The target was the pyridoxal phosphate homeostasis protein from Hexamitinae. Its binding site consisted mostly of loops, with lysines and arginines scattered among polar and hydrophobic side chains. Every structure and every effect on binding described here was computed, not measured.

Target sequence: MTIQESLQEIRQSLQKFDNPPTLIAVSKTKPNEAVQEAYDAGQRIFGENYVQELCDKVPALPRDIEWHFIGHLQSNKSNMIAKLANDNYKIVVQTLDSAKLADKLNSQLKVKLDVMVEVHTSTESSKSGCSPSEVLALVDHIKSLPNLNFIGLMTIGDPNDPRSCFKQMKDLQEQTKGSLSMGMSGDYKEAVEFGTNFVRIGTAIFGHREYKK

Starting sequence of the 71-residue minibinder: QDDDDDGSGDRRELRRELRRLLRRRRARGQLSAGDFQDMRRLVSMLYDDPDDSEDREELREAMDYLDDFDY

The binder's second helix lay across target residues Y50, H72 and I156, while its third helix and tail reached target residues K28, R209 and T203. Each variant was compared with the parent sequence, meaning the best design up to that point. Replacements always refer to the binder.

One would expect the D6F, S44Y, S53P variant to bind far more weakly than its parent. Binder S44 had rested against target Y50 and hydrogen-bonded to the H72 backbone, whereas the other two positions made little or no contact. Tyrosine may have been too bulky there, but the variant could not be placed reliably enough to tell.

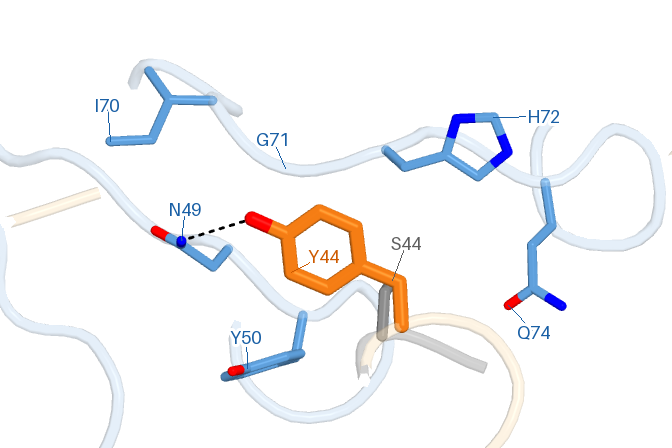
S44Y beside target Y50, G71 and H72, with the old side chain in gray, the new one in orange and target residues in blue. Each close-up shows one of several predicted models, with close polar atoms joined by dashes; the text goes by what most predictions agree on, which may be fewer bonds.

For R60L, M63D and D67S, the predicted verdict was neutral. D63 formed a salt bridge with target K28 and a hydrogen bond to Y50. S67 gave up salt bridges to target K28 and R209 for a hydrogen bond to K28, and L60 lost its hold on target Y211. Gains and losses plausibly cancelled, and the parent stayed.

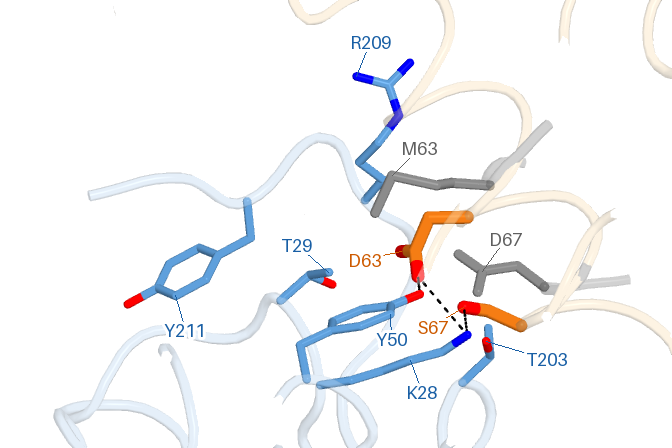
M63D and D67S near target K28, Y50 and R209.

With G34A, R41K and F69Y, modelled binding also remained about the same. Alanine's methyl group added packing against target E124 and S126. K41 still touched target H72 but no longer K127, and Y69 sat on target P159 as phenylalanine had. These conservative replacements were not kept.

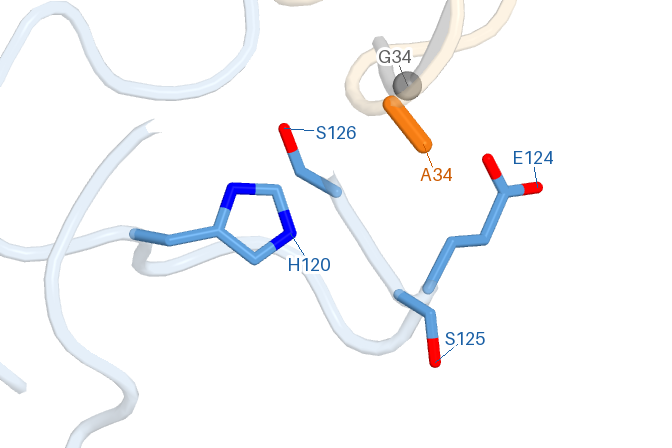
G34A next to target E124, S125 and S126.

D4E, R40L and M63V made for a much worse predicted binder. Binder R40 had formed a salt bridge with target E118, hydrogen-bonded to the I70 backbone and lain against I156. Leucine, shorter and uncharged, only grazed I156. That seemed the likeliest cause, although V63 also shifted from target Y50 to R209 and E4 lost a faint contact with target K100.

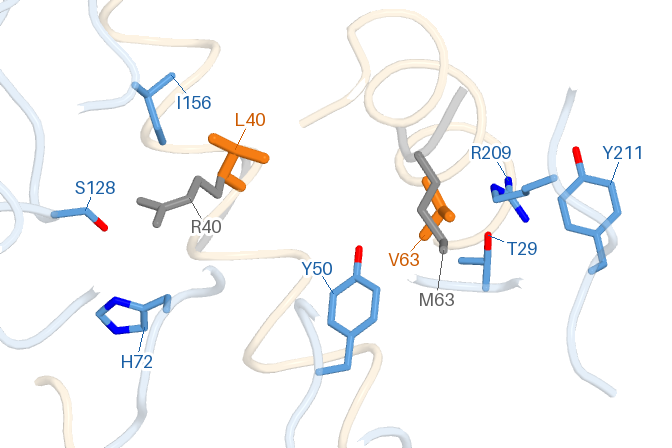
R40L and M63V among target Y50, H72, I156 and R209.

R41M, S44E and M45I moved predicted binding upward. Methionine lay against target H72, K127 and S128 without placing a positive charge beside K127, as arginine had. E44 kept serine's bond to the target H72 backbone, added one to target N49, and packed against Y50, G71 and H72. I45 touched target H72 as well as Q74. Relieved repulsion and a closer fit may both have helped, and all three replacements entered the parent sequence.

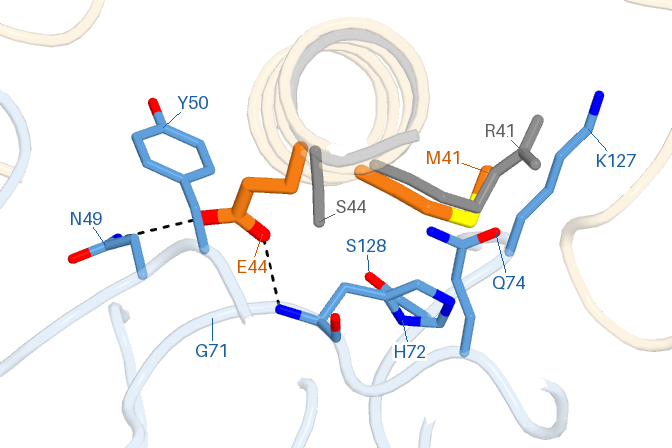
S44E and R41M around target N49, Y50, H72 and K127.

Within this new parent, E44Y, R60V and M63Q sharply decreased predicted affinity. They removed the glutamate's hydrogen bonds to target N49 and H72, along with side chains resting on target Y211 and R209. No dependable binding position emerged, so the damage could not be traced to one replacement.

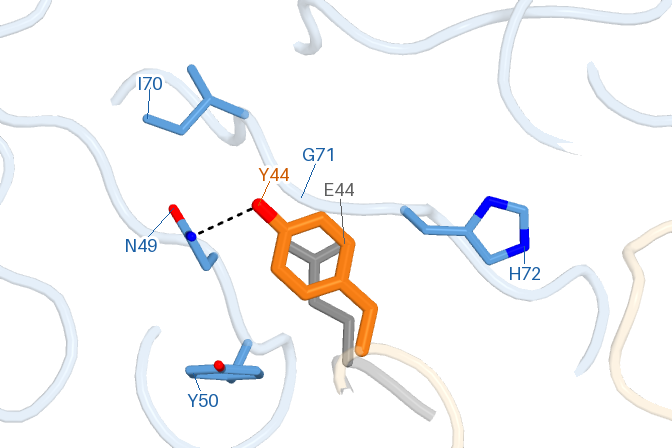
E44Y near target N49, Y50, G71 and H72.

The D6F, F36I, E44Y variant would likewise be expected to bind far more weakly. Binder D6 had contacted target S75, and F36 had covered target I156 and P159. Again the complex could not be modelled with confidence. All three variants with tyrosine at binder position 44 had behaved this way, suggesting that the space beside target Y50 could not take a large ring.

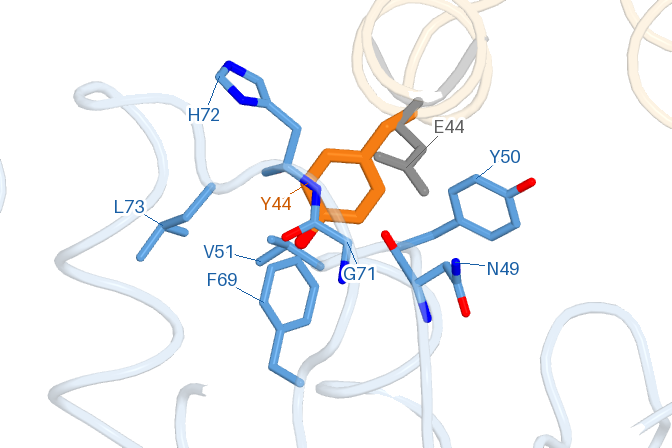
E44Y, with the variant laid onto the earlier design's pose, near target N49, Y50 and H72.

M41R, R60E and F69Y came out roughly even in predicted binding. The restored arginine touched only target H72, losing methionine's contacts with K127 and S128. E60 traded packing on target Y211 for a salt bridge with R209, which may have compensated, while Y69 remained on target P159. The parent was retained.

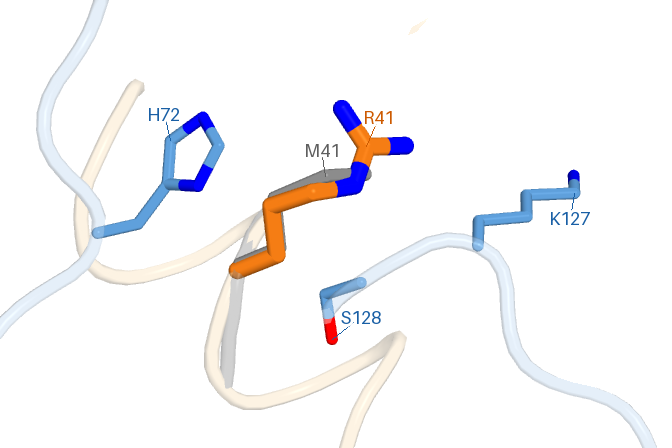
M41R beside target H72, K127 and S128.

With V43R, I45M and R60E, computed binding deteriorated. E60 again paired with target R209, and M45 touched target H72 and Q74 just as isoleucine had. R43 gained a hydrogen bond to target Y50 but brought its positive charge close to K28, a repulsion that probably outweighed the new bonds.

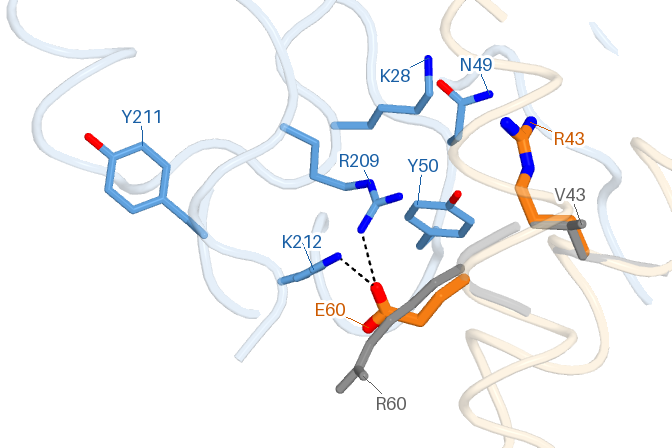
R60E and V43R with target K28, Y50 and R209.

E17N, Q37R and D49E produced a weaker predicted binder. Neutral N17 lost the salt bridge to target K127. R37 exchanged glutamine's hydrogen bond to target E118 for contacts with H120, S122 and S126, while E49 preserved the salt bridge to target K77. The lost charge pair or the longer side chain at 37 could have been responsible.

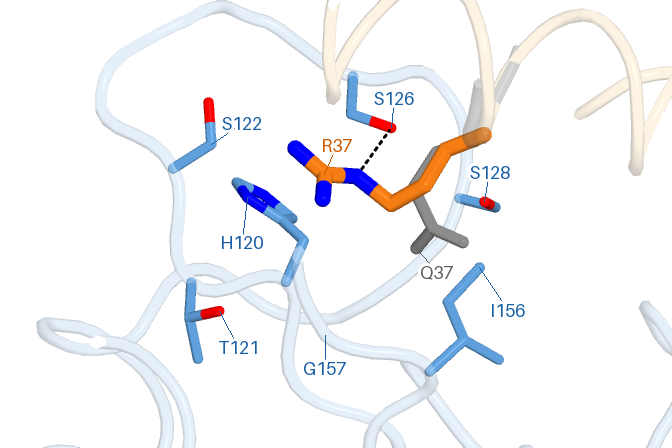
Q37R near target H120, S122 and S126.

D3T, Q37N and F69K shifted predicted binding in neither direction and were not adopted. N37 bonded to target S126 and the S128 backbone instead of E118. K69 left target P159, and T3 lost a marginal contact with target K100. Apparently, neither the glutamine's bond nor the ring on P159 was indispensable.

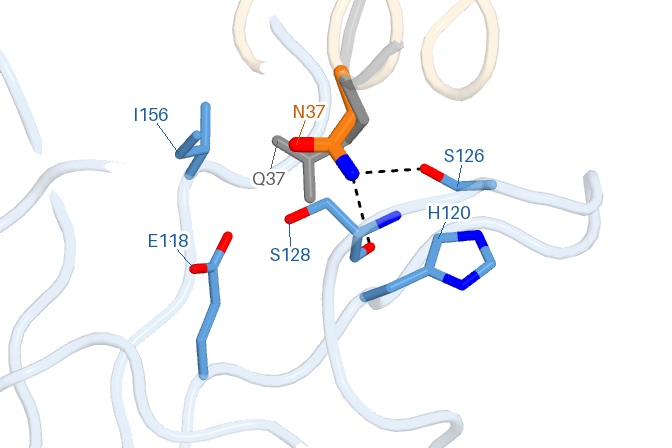
Q37N among target E118, S126 and S128.

D49N, R60E and D64N increased the binder's predicted affinity. Binder N49 replaced a salt bridge to target K77 with hydrogen bonds to both Q74 and K77. E60 formed a salt bridge with target R209, while N64 gave up its own, hydrogen-bonding to R209 and resting on Y211. R60E had not brought a gain in its earlier combinations, so the benefit may have come from the amides or from relocating the negative charge. This variant became the parent sequence.

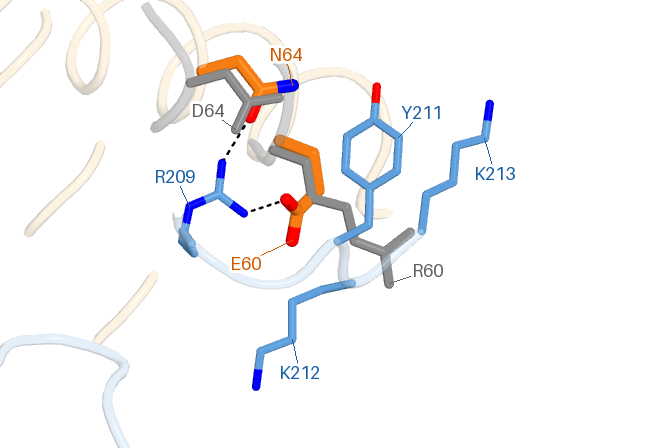
D64N and R60E beside target R209 and Y211.

One would expect A33G, F36I and Y47M to loosen binding relative to that parent. G33 traded packing on target D158 for a backbone hydrogen bond, I36 touched target P159 instead of I156, and M47 kept target Y50 but lost T29. Removing two aromatic rings probably thinned the interface, and glycine also tends to destabilize helices.

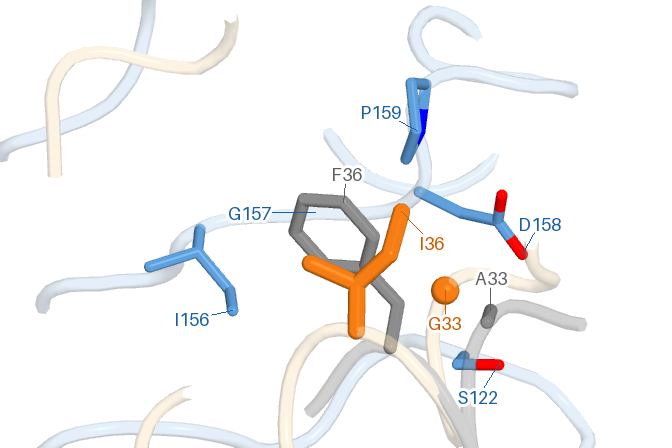
A33G and F36I near target I156, D158 and P159.

For Q30S, D48I and Y71M, the prediction was a large loss. Binder D48 had hydrogen-bonded to the backbone of target V51 and Q52, something isoleucine's side chain cannot do, and I48 merely touched target K77. M71 still lay on target I156 and added M184, while position 30 had barely been in contact. The missing aspartate therefore looked like the main problem.

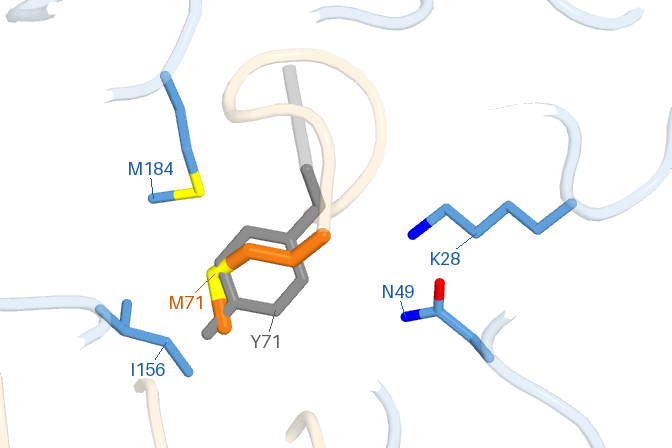
Y71M among target K28, N49, I156 and M184.

With D4H, F69M and Y71L, modelled binding declined. Position 4 had no lasting contact before or after, and M69 stayed on target P159. L71 kept the backbone bond to target K28 and the packing on I156, adding contacts with target N49 and M184. These contacts did not explain the decline, though both variants lacking the terminal tyrosine had fared worse.

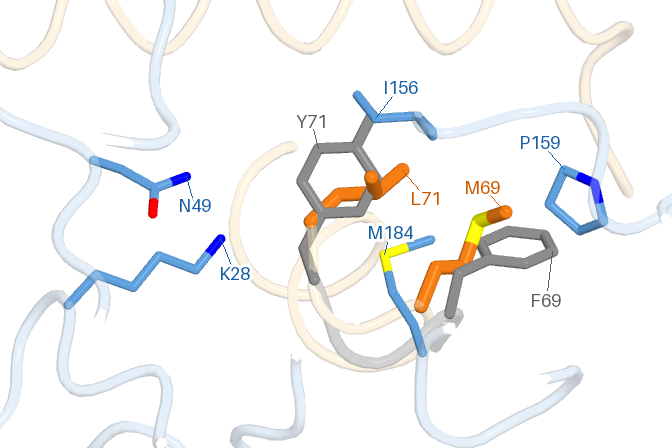
Y71L and F69M near target K28, I156, P159 and M184.

E44G, E57A and D70E gave a poorer predicted binder. G44 lost the hydrogen bonds to target N49 and H72 and only brushed Y50 and Q74. E70 retained most of aspartate's contacts with target S185, G202 and T203, and position 57 had no steady partner. Stripping the side chain from position 44 was the most plausible cause.

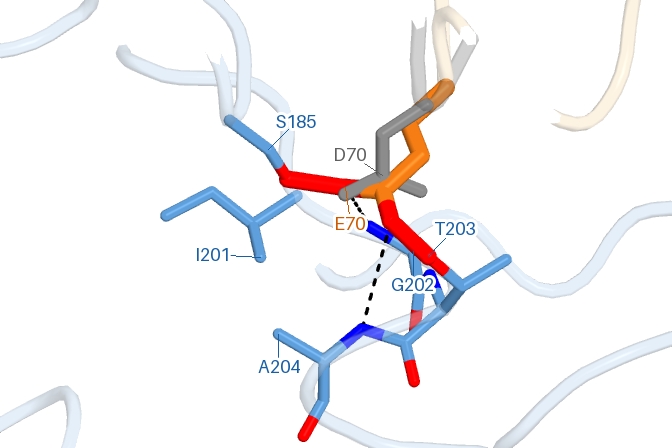
D70E beside target S185, G202, T203 and A204.

F36L, D48R and E57A sent predicted binding steeply downward. R48 only leaned on target Q52, losing aspartate's bonds to the V51 and Q52 backbone. L36 touched target P159 instead of I156, and A57 remained out of contact. Both variants that replaced binder D48 had now suffered large losses, which suggested that a short hydrogen-bond acceptor mattered there.

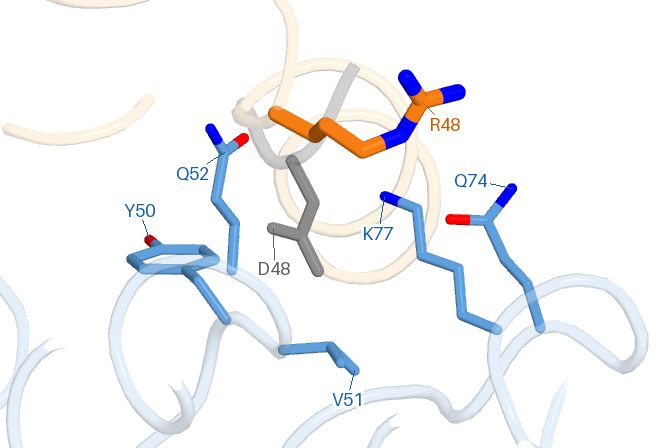
D48R near target Y50, V51, Q52 and K77.

R15M, M41R and N64D lowered the computed affinity. R41 again put a positive charge near target K127, and D64 restored a salt bridge to target R209, which binder E60 also engaged. Position 15 had no steady target contact. Repulsion or crowded negative charges could explain the decline, although M41R had been tolerated in an earlier combination.

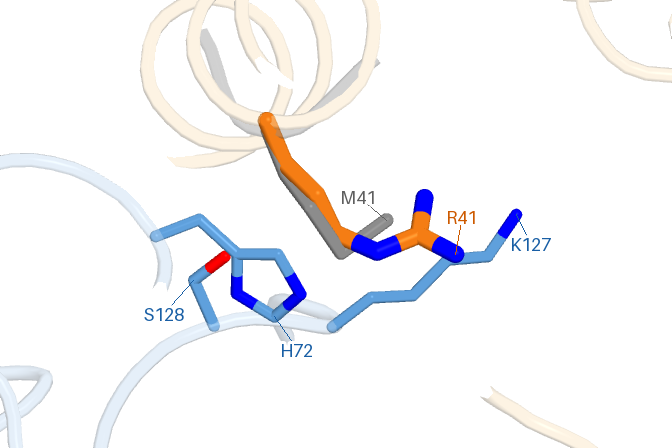
M41R next to target H72, K127 and S128.

The best design overall carried R41M, S44E, M45I, D49N, R60E and D64N. It was predicted to bind better than the starting design, and its interface was modelled with confidence.

Final sequence: QDDDDDGSGDRRELRRELRRLLRRRRARGQLSAGDFQDMRMLVEILYDNPDDSEDREELEEAMNYLDDFDY

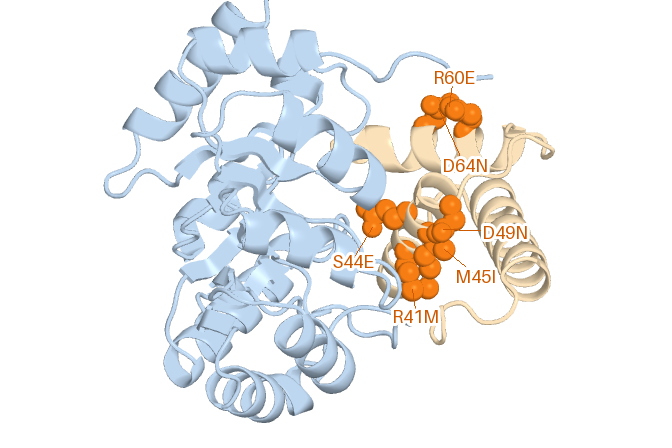
The final complex, with the target in pale blue, the binder in pale orange and side chains that differ from the start as orange spheres.

Because replacements always came in groups, the lessons for single positions remained inferences. The predictions favored an interface carried by polar side chains on the binder's second helix: arginine at 40 for target E118 and the I70 backbone, glutamate at 44 for target N49 and the H72 backbone, and aspartate at 48 for the backbone of target V51 and Q52. Around these, they favored methionine at 41 and isoleucine at 45 against target H72, and aromatic rings at 36 and 71 against target I156 and at 47 against target Y50.

Farther out, the preferred arrangement had glutamate at binder position 60 facing target R209, amides at 49 and 64, and an acid at 70 beside target S185 and T203. Binder position 69 was comparatively forgiving. The predictions argued against tyrosine or glycine at 44, hydrophobic side chains at 40 or 48, arginine at 48, and added positive charge close to target K28 or K127.